# Fitting a helical minibinder to Elicitor-responsive protein 3

The starting design is a 63-residue minibinder with three helices, and it has no well-defined position on its target, Elicitor-responsive protein 3 from flowering plants. All structures here are modelled, and all binding effects are predicted from them rather than measured.

Target sequence: MVMGTLEVLLVAAKGLENTDFLNNMDPYAIITCRTQEQRSSTASGMGSEPEWNETFVFTVSDDVEELVIKLMDSDPMSDGDFVGETTIPLEPVFVKGRVPPTIYNVVKDEEYHGEIKIGLTFFPEVALSLSKIDHNVFV

Starting design: RVYSPAFRRGAGLLRSFRQQKRRRSPGDAAALFEAIKRVAAHYYLLMDPEERAIIRRLLEEAQ

The predicted pose of the binder on its target:
């Protein structure tokens, strides 16, 4: 059953490490909400401190409990190299409606590999259905 | 000019959708677009008329 819509703001990351001895990386994020996957742009030329300021939306059902964000280093010869990930519990945003941009740890192999800044907003299905809007614009 | 935060979020969603559409099946893209429209509609109510006109153009382009 659909509970509503989750808006995810991918702000930035910092302190990221790669496997190539501190070479600059071109990070992008893969954001997974249960079985739904979305990919950010690649932050070229920013090294280990990428900035995205990109927003993603996911339809959220009643058994969704967490958001997984995987950071990848873009490689023209492959599907990219894994940098690390974070798992964010969604109960706080479901209860509060909004979690302001917050720093989360990026982890690889149970080790700390940097930080990522993520904001969350939850729009309950009832609230969206109560919003009056011009049908001709958005239908 | 300086655009409102609501406009920047709504426009950002629509531009990001155009890029994501290329990576998705038609069914997945349609479902994503419907979710984006619901959130953008919320922000649209906070926009001024110039901003709204731009959003309408972006909606047409995202189709």
């Amino acid at each position: 059953m659909v509970m509503g819509t989750l808006e995810v703001l991918l702000v930035a990351a910092k302190g990221l490490e790669n496997t190539d001895f501190l070479n600059n990386m071109d990070p992008y994020a893969i954001i997974t909400c249960r079985t739904q996957e979305q990919r950010s742009s690649t932050a070229s030329g920013m090294g280990s401190e990428p900035e995205w300021n990109e927003t993603f939306v996911f339809t959220v059902s009643d058994d969704v409990e967490e958001l997984v964000i995987k950071l990848m280093d873009s490689d023209p010869m492959s599907d990219g190299d894994f940098v690390g990930e974070t798992t964010i519990p969604l109960e706080p945003v479901f209860v509060k409606g909004r979690v302001p941009p917050t720093i989360y740890n990026v982890v690889k192999d149970e080790e700390y590999h940097g930080e990522i800044k993520i904001g969350l907003t939850f729009f309950p299905e009832v609230a969206l259905s109560l919003s009056k809007i011009d049908h001709n614009v958005f239908v | 000019r300086v655009y409102s935060p609501a406009f920047r979020r709504g426009a950002g969603l629509l531009r990001s959708f155009r890029q994501q559409k290329r990576r998705r099946s038609p069914g997945d893209a349609a479902a994503l677009f419907e979710a984006i429209k619901r959130v953008a509609a919320h922000y649209y109510l906070l926009m001024d008329p110039e901003e709204r006109a731009i959003i309408r153009r972006l909606l047409e382009e995202a189709q």

Each mutant is made from the best design so far, called the reference, and compared with it. Its edits are dropped unless it becomes the new reference. Residues belong to the binder unless marked as the target's.

## The binder's first two helices

Q: What's Arg9→His/Arg24→Asp/Arg38→Met likely to do to binding?

A: Likely diminish it. Helix 1, the following loop and helix 2 each lose a positive charge. Neither design settles into a reliable pose, so contacts cannot explain the drop.

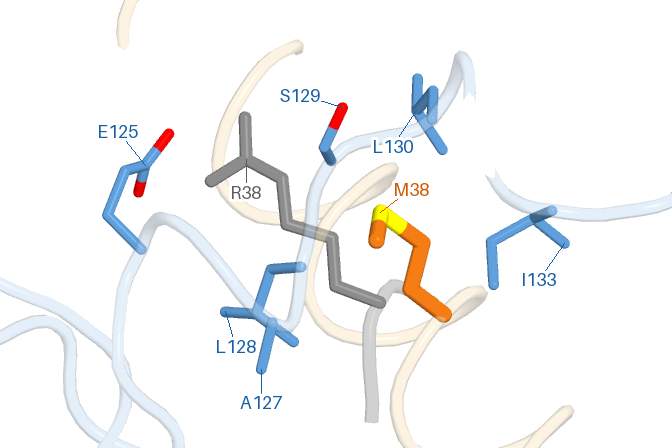
Arg38→Met near target Glu125 and Leu128, with the old side chain gray, the new one orange and target residues blue. The close-ups each come from a single predicted structure, whose polar contacts are dashed; the text counts only contacts that most of the models share.

Q: What happens to binding if we go with Gln20→Arg/Leu45→Pro?

A: Predicted binding gets weaker. The placement remains uncertain, though proline tends to break helices and may disturb helix 2.

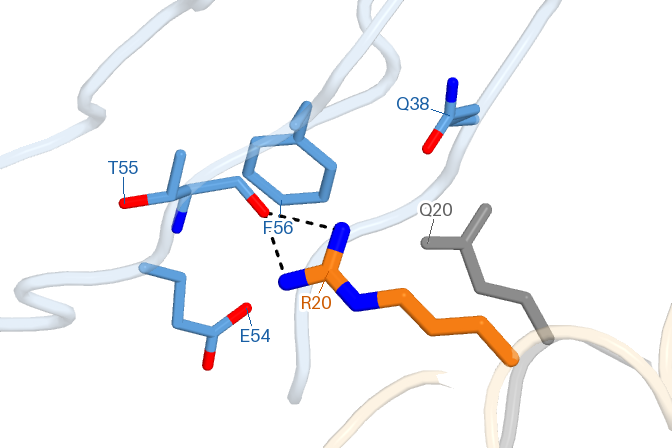
Gln20→Arg near target Gln38, Glu54 and Phe56.

Q: After Gln20→Asp/Ala35→Met, does the binder bind the target more or less avidly?

A: Less avidly, the prediction suggests. Helix 1 gains an acid and helix 2 a longer nonpolar side chain, with no dependable contacts to show which matters.

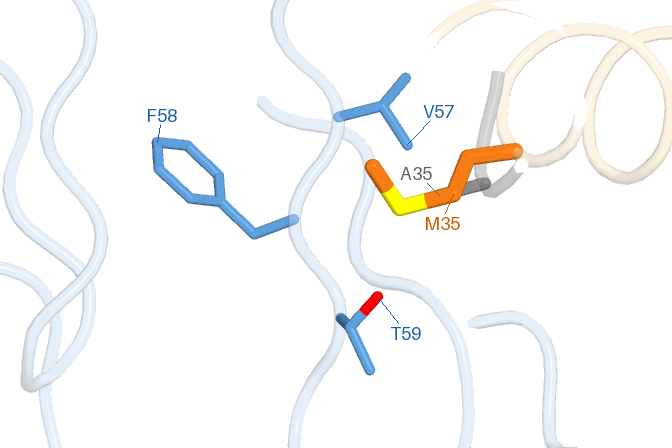
Ala35→Met near target Val57, Phe58 and Thr59.

Q: What's Arg9→Gln/Gln19→Arg likely to do to binding?

A: Likely enhance it, and this mutant becomes the reference. The binder now takes a definite pose. On helix 1, Arg19 rests against target Ser41 and forms a salt bridge with target Glu54, while Gln9 only grazes target Glu7 and Thr55. The charge pair may help locate the helix, but neither edit is tested alone.

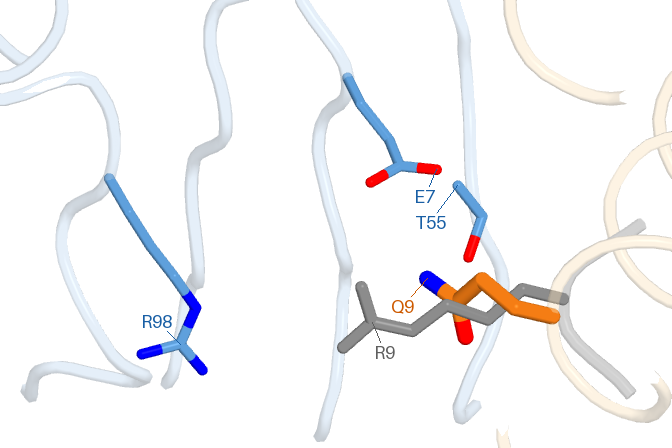
Arg9→Gln near target Glu7, Thr55 and Arg98.

## The target's strands and C-terminal tail

Q: What happens to binding if we go with Leu13→Met/Ala41→Arg?

A: Predicted binding gets much weaker. In the reference, Leu13 lies against Thr55 on a target strand, and helix 2's Ala41 meets Phe138 in the target's tail. The mutant has no clear pose. A long, charged arginine may fit poorly where a methyl group meets an aromatic ring.

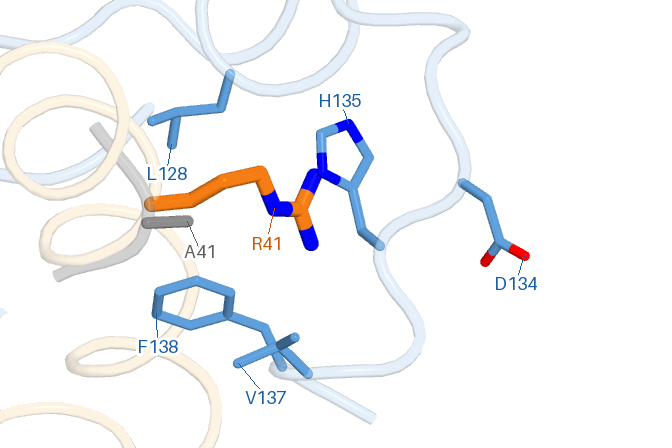
Ala41→Arg near target Val137 and Phe138.

Q: After Arg19→Met/Ala35→Ser/Leu59→Tyr, does the binder bind more or less avidly?

A: Less avidly, by prediction. Met19 contacts target Phe56 but cannot keep the salt bridge. Ser35 hydrogen-bonds to target Thr59, and Tyr59 on helix 3 stays against target Phe138 while bonding to the backbone of target Val139. Elsewhere, Gln20 loses its hold on target Gln38 and Arg39. The losses may outweigh the new hydrogen bonds.

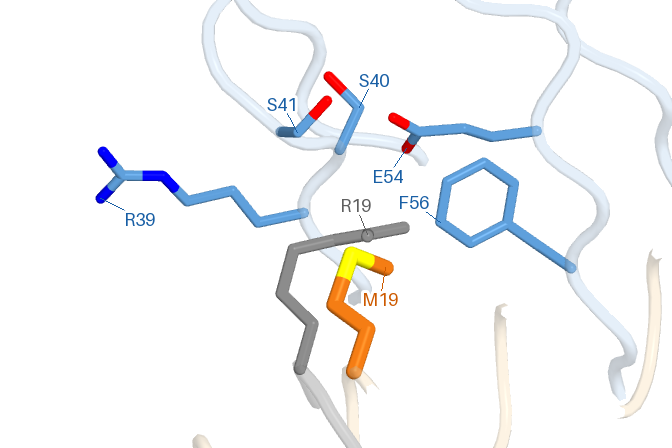
Arg19→Met near target Ser41, Glu54 and Phe56.

Q: What's Gln9→Arg/Gln20→Arg likely to do to binding?

A: Likely diminish it sharply. Gln9 makes little contact in the reference, whereas Gln20 sits against target Gln38 and hydrogen-bonds to the backbone of target Arg39. The mutant cannot be placed reliably, perhaps because Arg20 brings a positive charge near that target arginine.

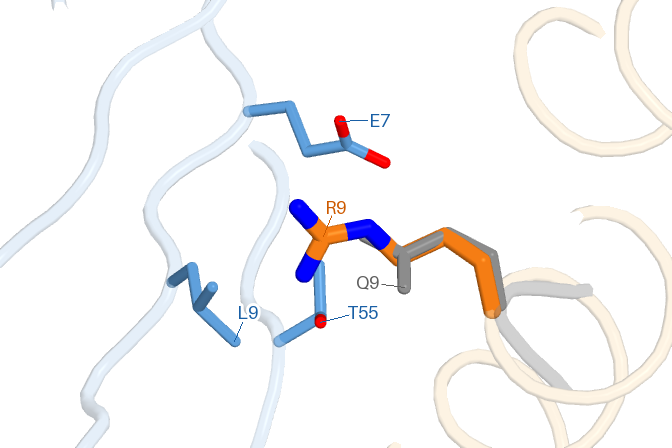
Gln9→Arg, laid onto the reference pose, near target Glu7, Leu9 and Thr55.

Q: What happens to binding if we go with Leu13→Tyr/Leu32→Arg/Ala35→Met?

A: It is expected to weaken greatly. Leu13 and Leu32 lean on target Thr55 and Gln38 respectively, and Ala35 skims target Val57 and Thr59. With all three enlarged, the pose becomes uncertain, possibly through crowding against the strands.

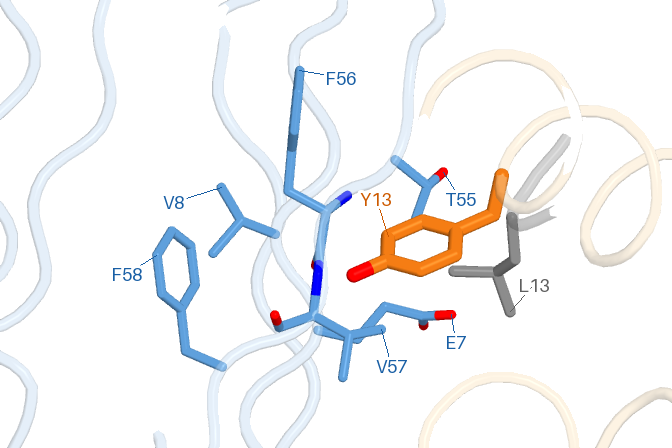
Leu13→Tyr, laid onto the reference pose, near target Glu7, Thr55 and Val57.

Q: After Arg23→Trp/Leu45→Lys, does the binder bind more or less avidly?

A: Less avidly, according to the model. Trp23 removes a positive charge beside target Arg39 but keeps little of the old packing there. Leu45 sits against target Val137, whereas Lys45 only brushes it and target Ser131. Looser packing may cost more than the relief of repulsion gains.

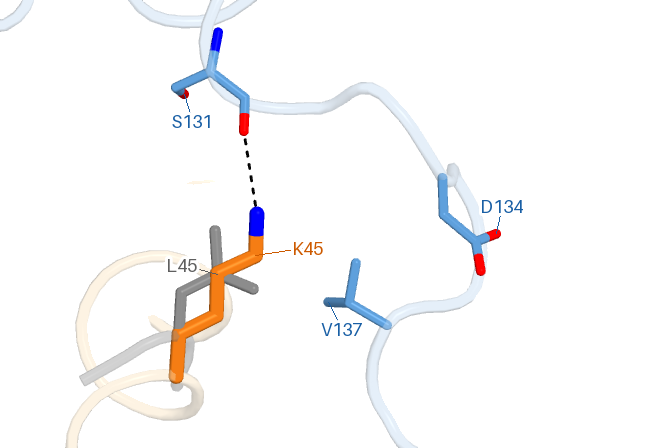
Leu45→Lys near target Ser131, Asp134 and Val137.

Q: What's Gln20→Arg/Arg56→Phe likely to do to binding?

A: Likely diminish it greatly. The edits replace Gln20, with its bond to the target backbone, and helix 3's Arg56, which lies along target Phe138 and Val139. No dependable pose remains. Arg20 has now fared poorly with three different partners, which casts suspicion on it without isolating it.

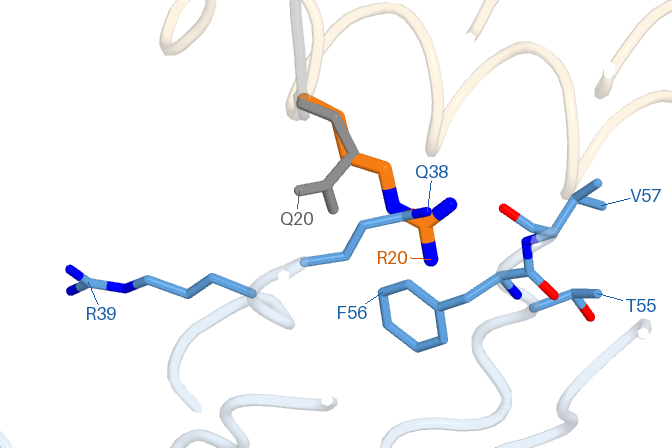
Gln20→Arg, laid onto the reference pose, near target Gln38, Arg39 and Phe56.

Q: What happens to binding if we go with Arg19→Gln/Ala35→Arg?

A: Computed binding gets much weaker, and the placement becomes unclear. Neutral Gln19 cannot form the salt bridge to target Glu54, and Arg35 may be too large for alanine's spot beside target Val57 and Thr59.

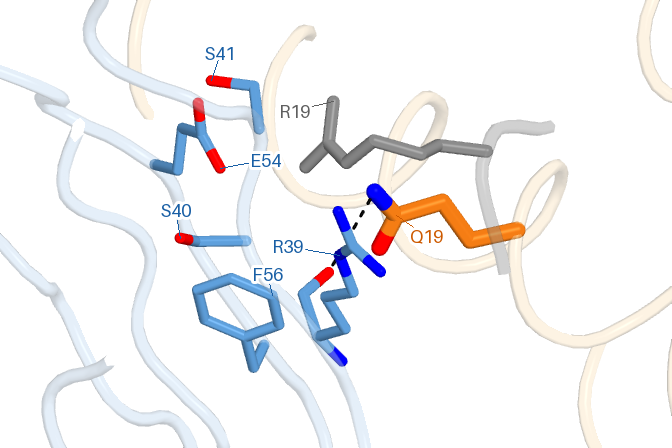
Arg19→Gln near target Ser41 and Glu54.

Q: After Arg38→Asn/His42→Phe, does the binder bind more or less avidly?

A: Far less avidly, the model suggests. On helix 2, Arg38 pairs with target Glu125 and lies along target Leu128, while His42 meets target Phe123. The mutant has no settled pose. Asparagine lacks arginine's charge and reach, a plausible cause, though Phe42 may contribute.

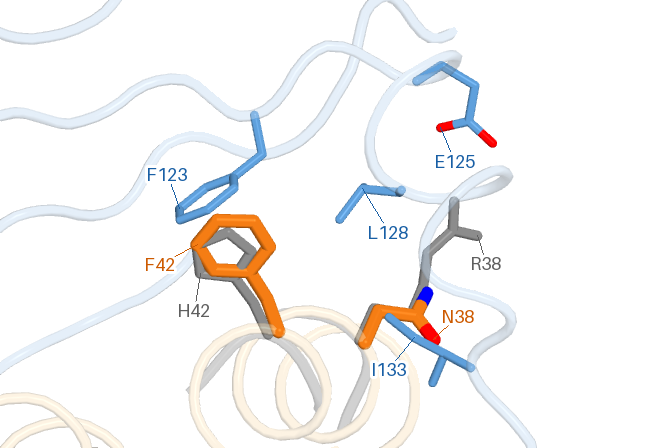
Arg38→Asn/His42→Phe near target Phe123, Glu125 and Leu128.

## Around target Thr55, Val57 and Phe138

Q: What's Gly12→Leu/Leu32→Gln likely to do to binding?

A: Likely enhance it greatly, and both edits pass into the reference. Gly12 has no steady partner, but Leu12 reaches target Thr55. Gln32 trades leucine's contact with target Gln38 for a hydrogen bond to the backbone of target Val57. Added nonpolar surface, leucine's greater preference for helices and an amide that satisfies the target backbone could all help.

The neighbours adjust too. Ser16 settles against target Glu54 and Thr55, and Gln20 bonds to target Glu54. Leu13 loses its packing and Arg19 its salt bridge, so neither contact appears indispensable.

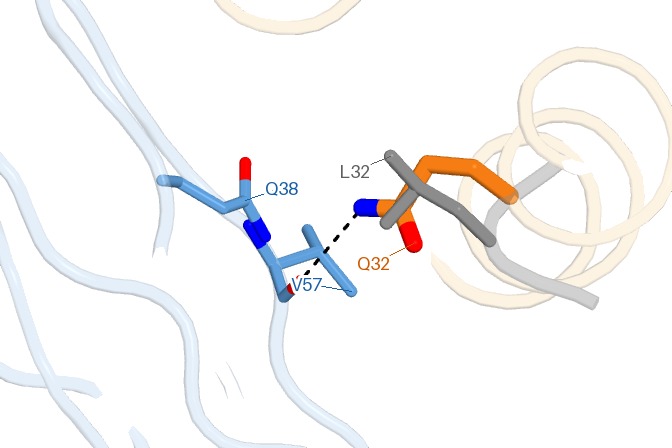
Leu32→Gln near target Gln38 and Val57.

Q: What happens to binding if we go with Lys37→Asn/Arg56→Ile/Leu59→Ile?

A: Modelled binding gets weaker. Lys37 contacts target His135, whereas Asn37 meets target Val137 and hydrogen-bonds to the tail's backbone. Ile59 keeps the contact with target Phe138, but Ile56 loses it, and Tyr44 leaves target Val137. With gains and losses mixed, the contacts give no clear explanation.

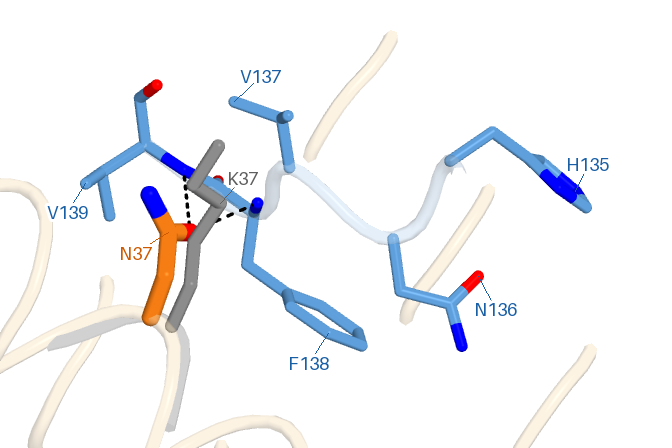
Lys37→Asn near target His135, Val137, Phe138 and Val139.

Q: After Tyr43→Asp/Leu45→Tyr, does the binder bind more or less avidly?

A: Far less avidly, by prediction. Tyr43 hydrogen-bonds to target Glu7 and rests on both it and target Phe123, while Leu45 covers target Val137. The mutant's position is unresolved. Aspartate removes the ring and may repel target Glu7, and the bulkier Tyr45 may also fit poorly.

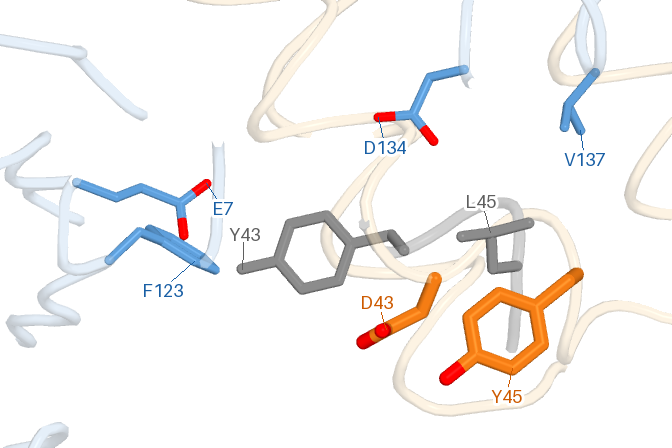
Tyr43→Asp/Leu45→Tyr, laid onto the reference pose, near target Glu7, Phe123 and Val137.

Q: What's Ser16→Glu/Ala35→Leu likely to do to binding?

A: Likely diminish it sharply, leaving no trustworthy pose. Ser16 nestles against target Glu54 and bonds to the backbone of target Thr55, so glutamate there may set two acids against each other. Leu35 adds bulk where alanine just reaches target Val57.

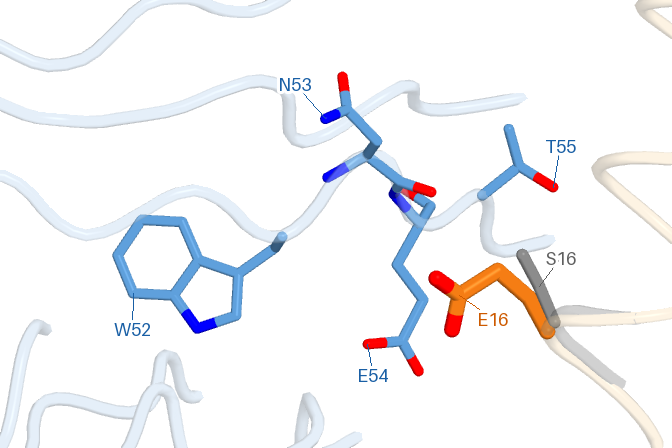
Ser16→Glu, laid onto the reference pose, near target Glu54 and Thr55.

Q: What happens to binding if we go with Arg19→His/Ala40→Phe?

A: It is predicted to get much weaker. His19 gives up a faint contact with target Ser41. Phe40 extends alanine's contact with target Phe138 to target Val137, but Ala41 and Tyr44 come off target Phe138, and Arg38 loses its salt bridge to target Glu125. The large ring may gain contact at its neighbours' expense.

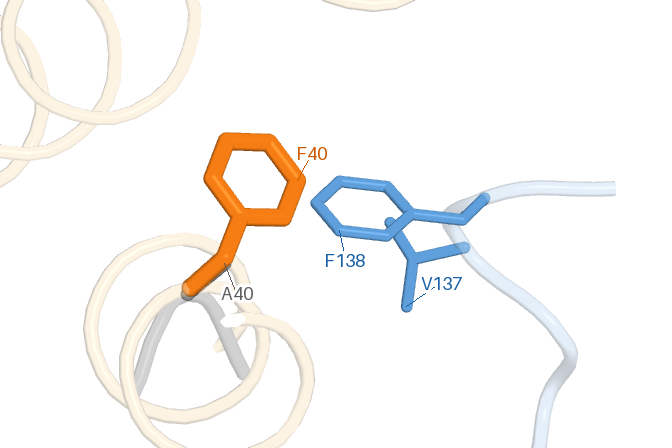
Ala40→Phe near target Val137 and Phe138.

## Helix 1 along the target's strands

Q: After Ser16→Tyr/Arg23→Thr/Leu59→Gln, does the binder bind more or less avidly?

A: Apparently neither; predicted binding looks about the same, and the reference stays. The pose shifts, with Tyr16 spreading across target Gln38, Thr55, Phe56 and Val57. Gln59 keeps leucine's contact with target Phe138 and adds bonds to the tail's backbone. However, Thr23 loses touch with target Arg39, and Gln20 loses its bonds to target Glu54 and Thr55. The changes seem to cancel.

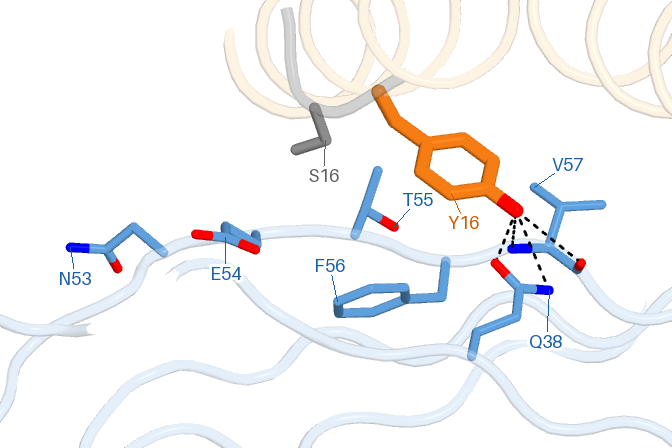
Ser16→Tyr near target Gln38, Thr55, Phe56 and Val57.

Q: What's Pro5→Glu/Gln9→Arg/Ile36→Val likely to do to binding?

A: Likely enhance it, making this mutant the reference. Where Gln9 hardly reaches target Glu7, Arg9 forms a salt bridge with it and a hydrogen bond to target Thr121, despite the like charge of nearby target Arg98. Glu5 grazes that target arginine, whereas Pro5 has no steady partner, and Val36 keeps isoleucine's contact with target Val57.

The salt bridge is a plausible contributor, though the edits come together. Arg9 also appears in lower-ranked designs, so its value may depend on the surrounding residues.

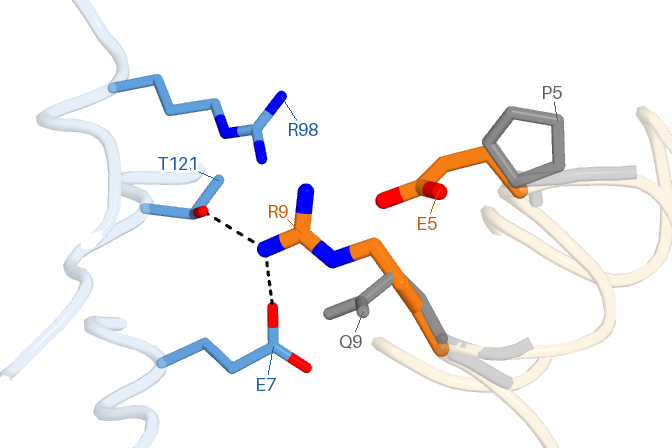
Pro5→Glu/Gln9→Arg near target Glu7, Arg98 and Thr121.

## The whole interface

This last reference is the best design overall, with a confidently modelled interface and far better predicted binding than the start. It carries Pro5→Glu/Gly12→Leu/Gln19→Arg/Leu32→Gln/Ile36→Val, with position 9 back at its original arginine.

Final design: RVYSEAFRRGALLLRSFRRQKRRRSPGDAAAQFEAVKRVAAHYYLLMDPEERAIIRRLLEEAQ

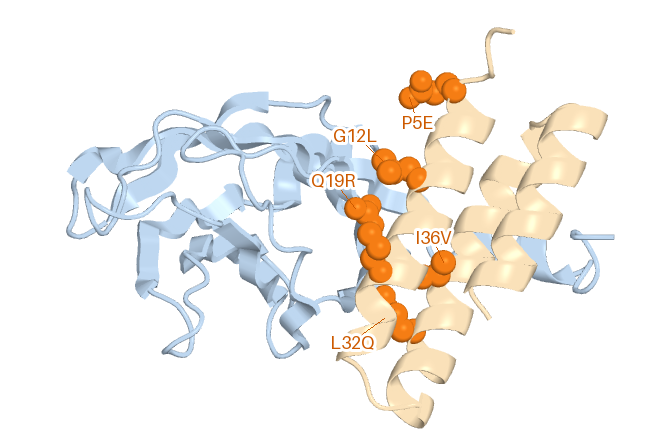
The final complex, with the target pale blue, the binder pale orange and side chains that differ from the start as orange spheres.

Along the target's strands, the predictions favor close packing combined with hydrogen bonds to the backbone. Nonpolar Leu12 covers target Asn53 and Thr55, and Val36 and Val39 meet target Val57. Polar side chains supply the backbone bonds: Ser16 and Gln20 to target Thr55, Arg23 to target Arg39 and Ser40, and Gln32 to target Val57.

They also favor long, positive side chains at 9 and 38, opposite target Glu7 and Glu125, and the rings of His42 and Tyr43 against target Phe123. Target Val137 and Phe138 suit a largely nonpolar surface, with small alanines at 40 and 41 and the larger Tyr44, Leu45 and Leu59 around them.

The predictions disfavor charge at 20, acids at 16 or 43, anything larger than alanine at 35, 40 or 41, and replacing Arg38 or Leu45. Because every mutant combines edits, each of these preferences remains an inference.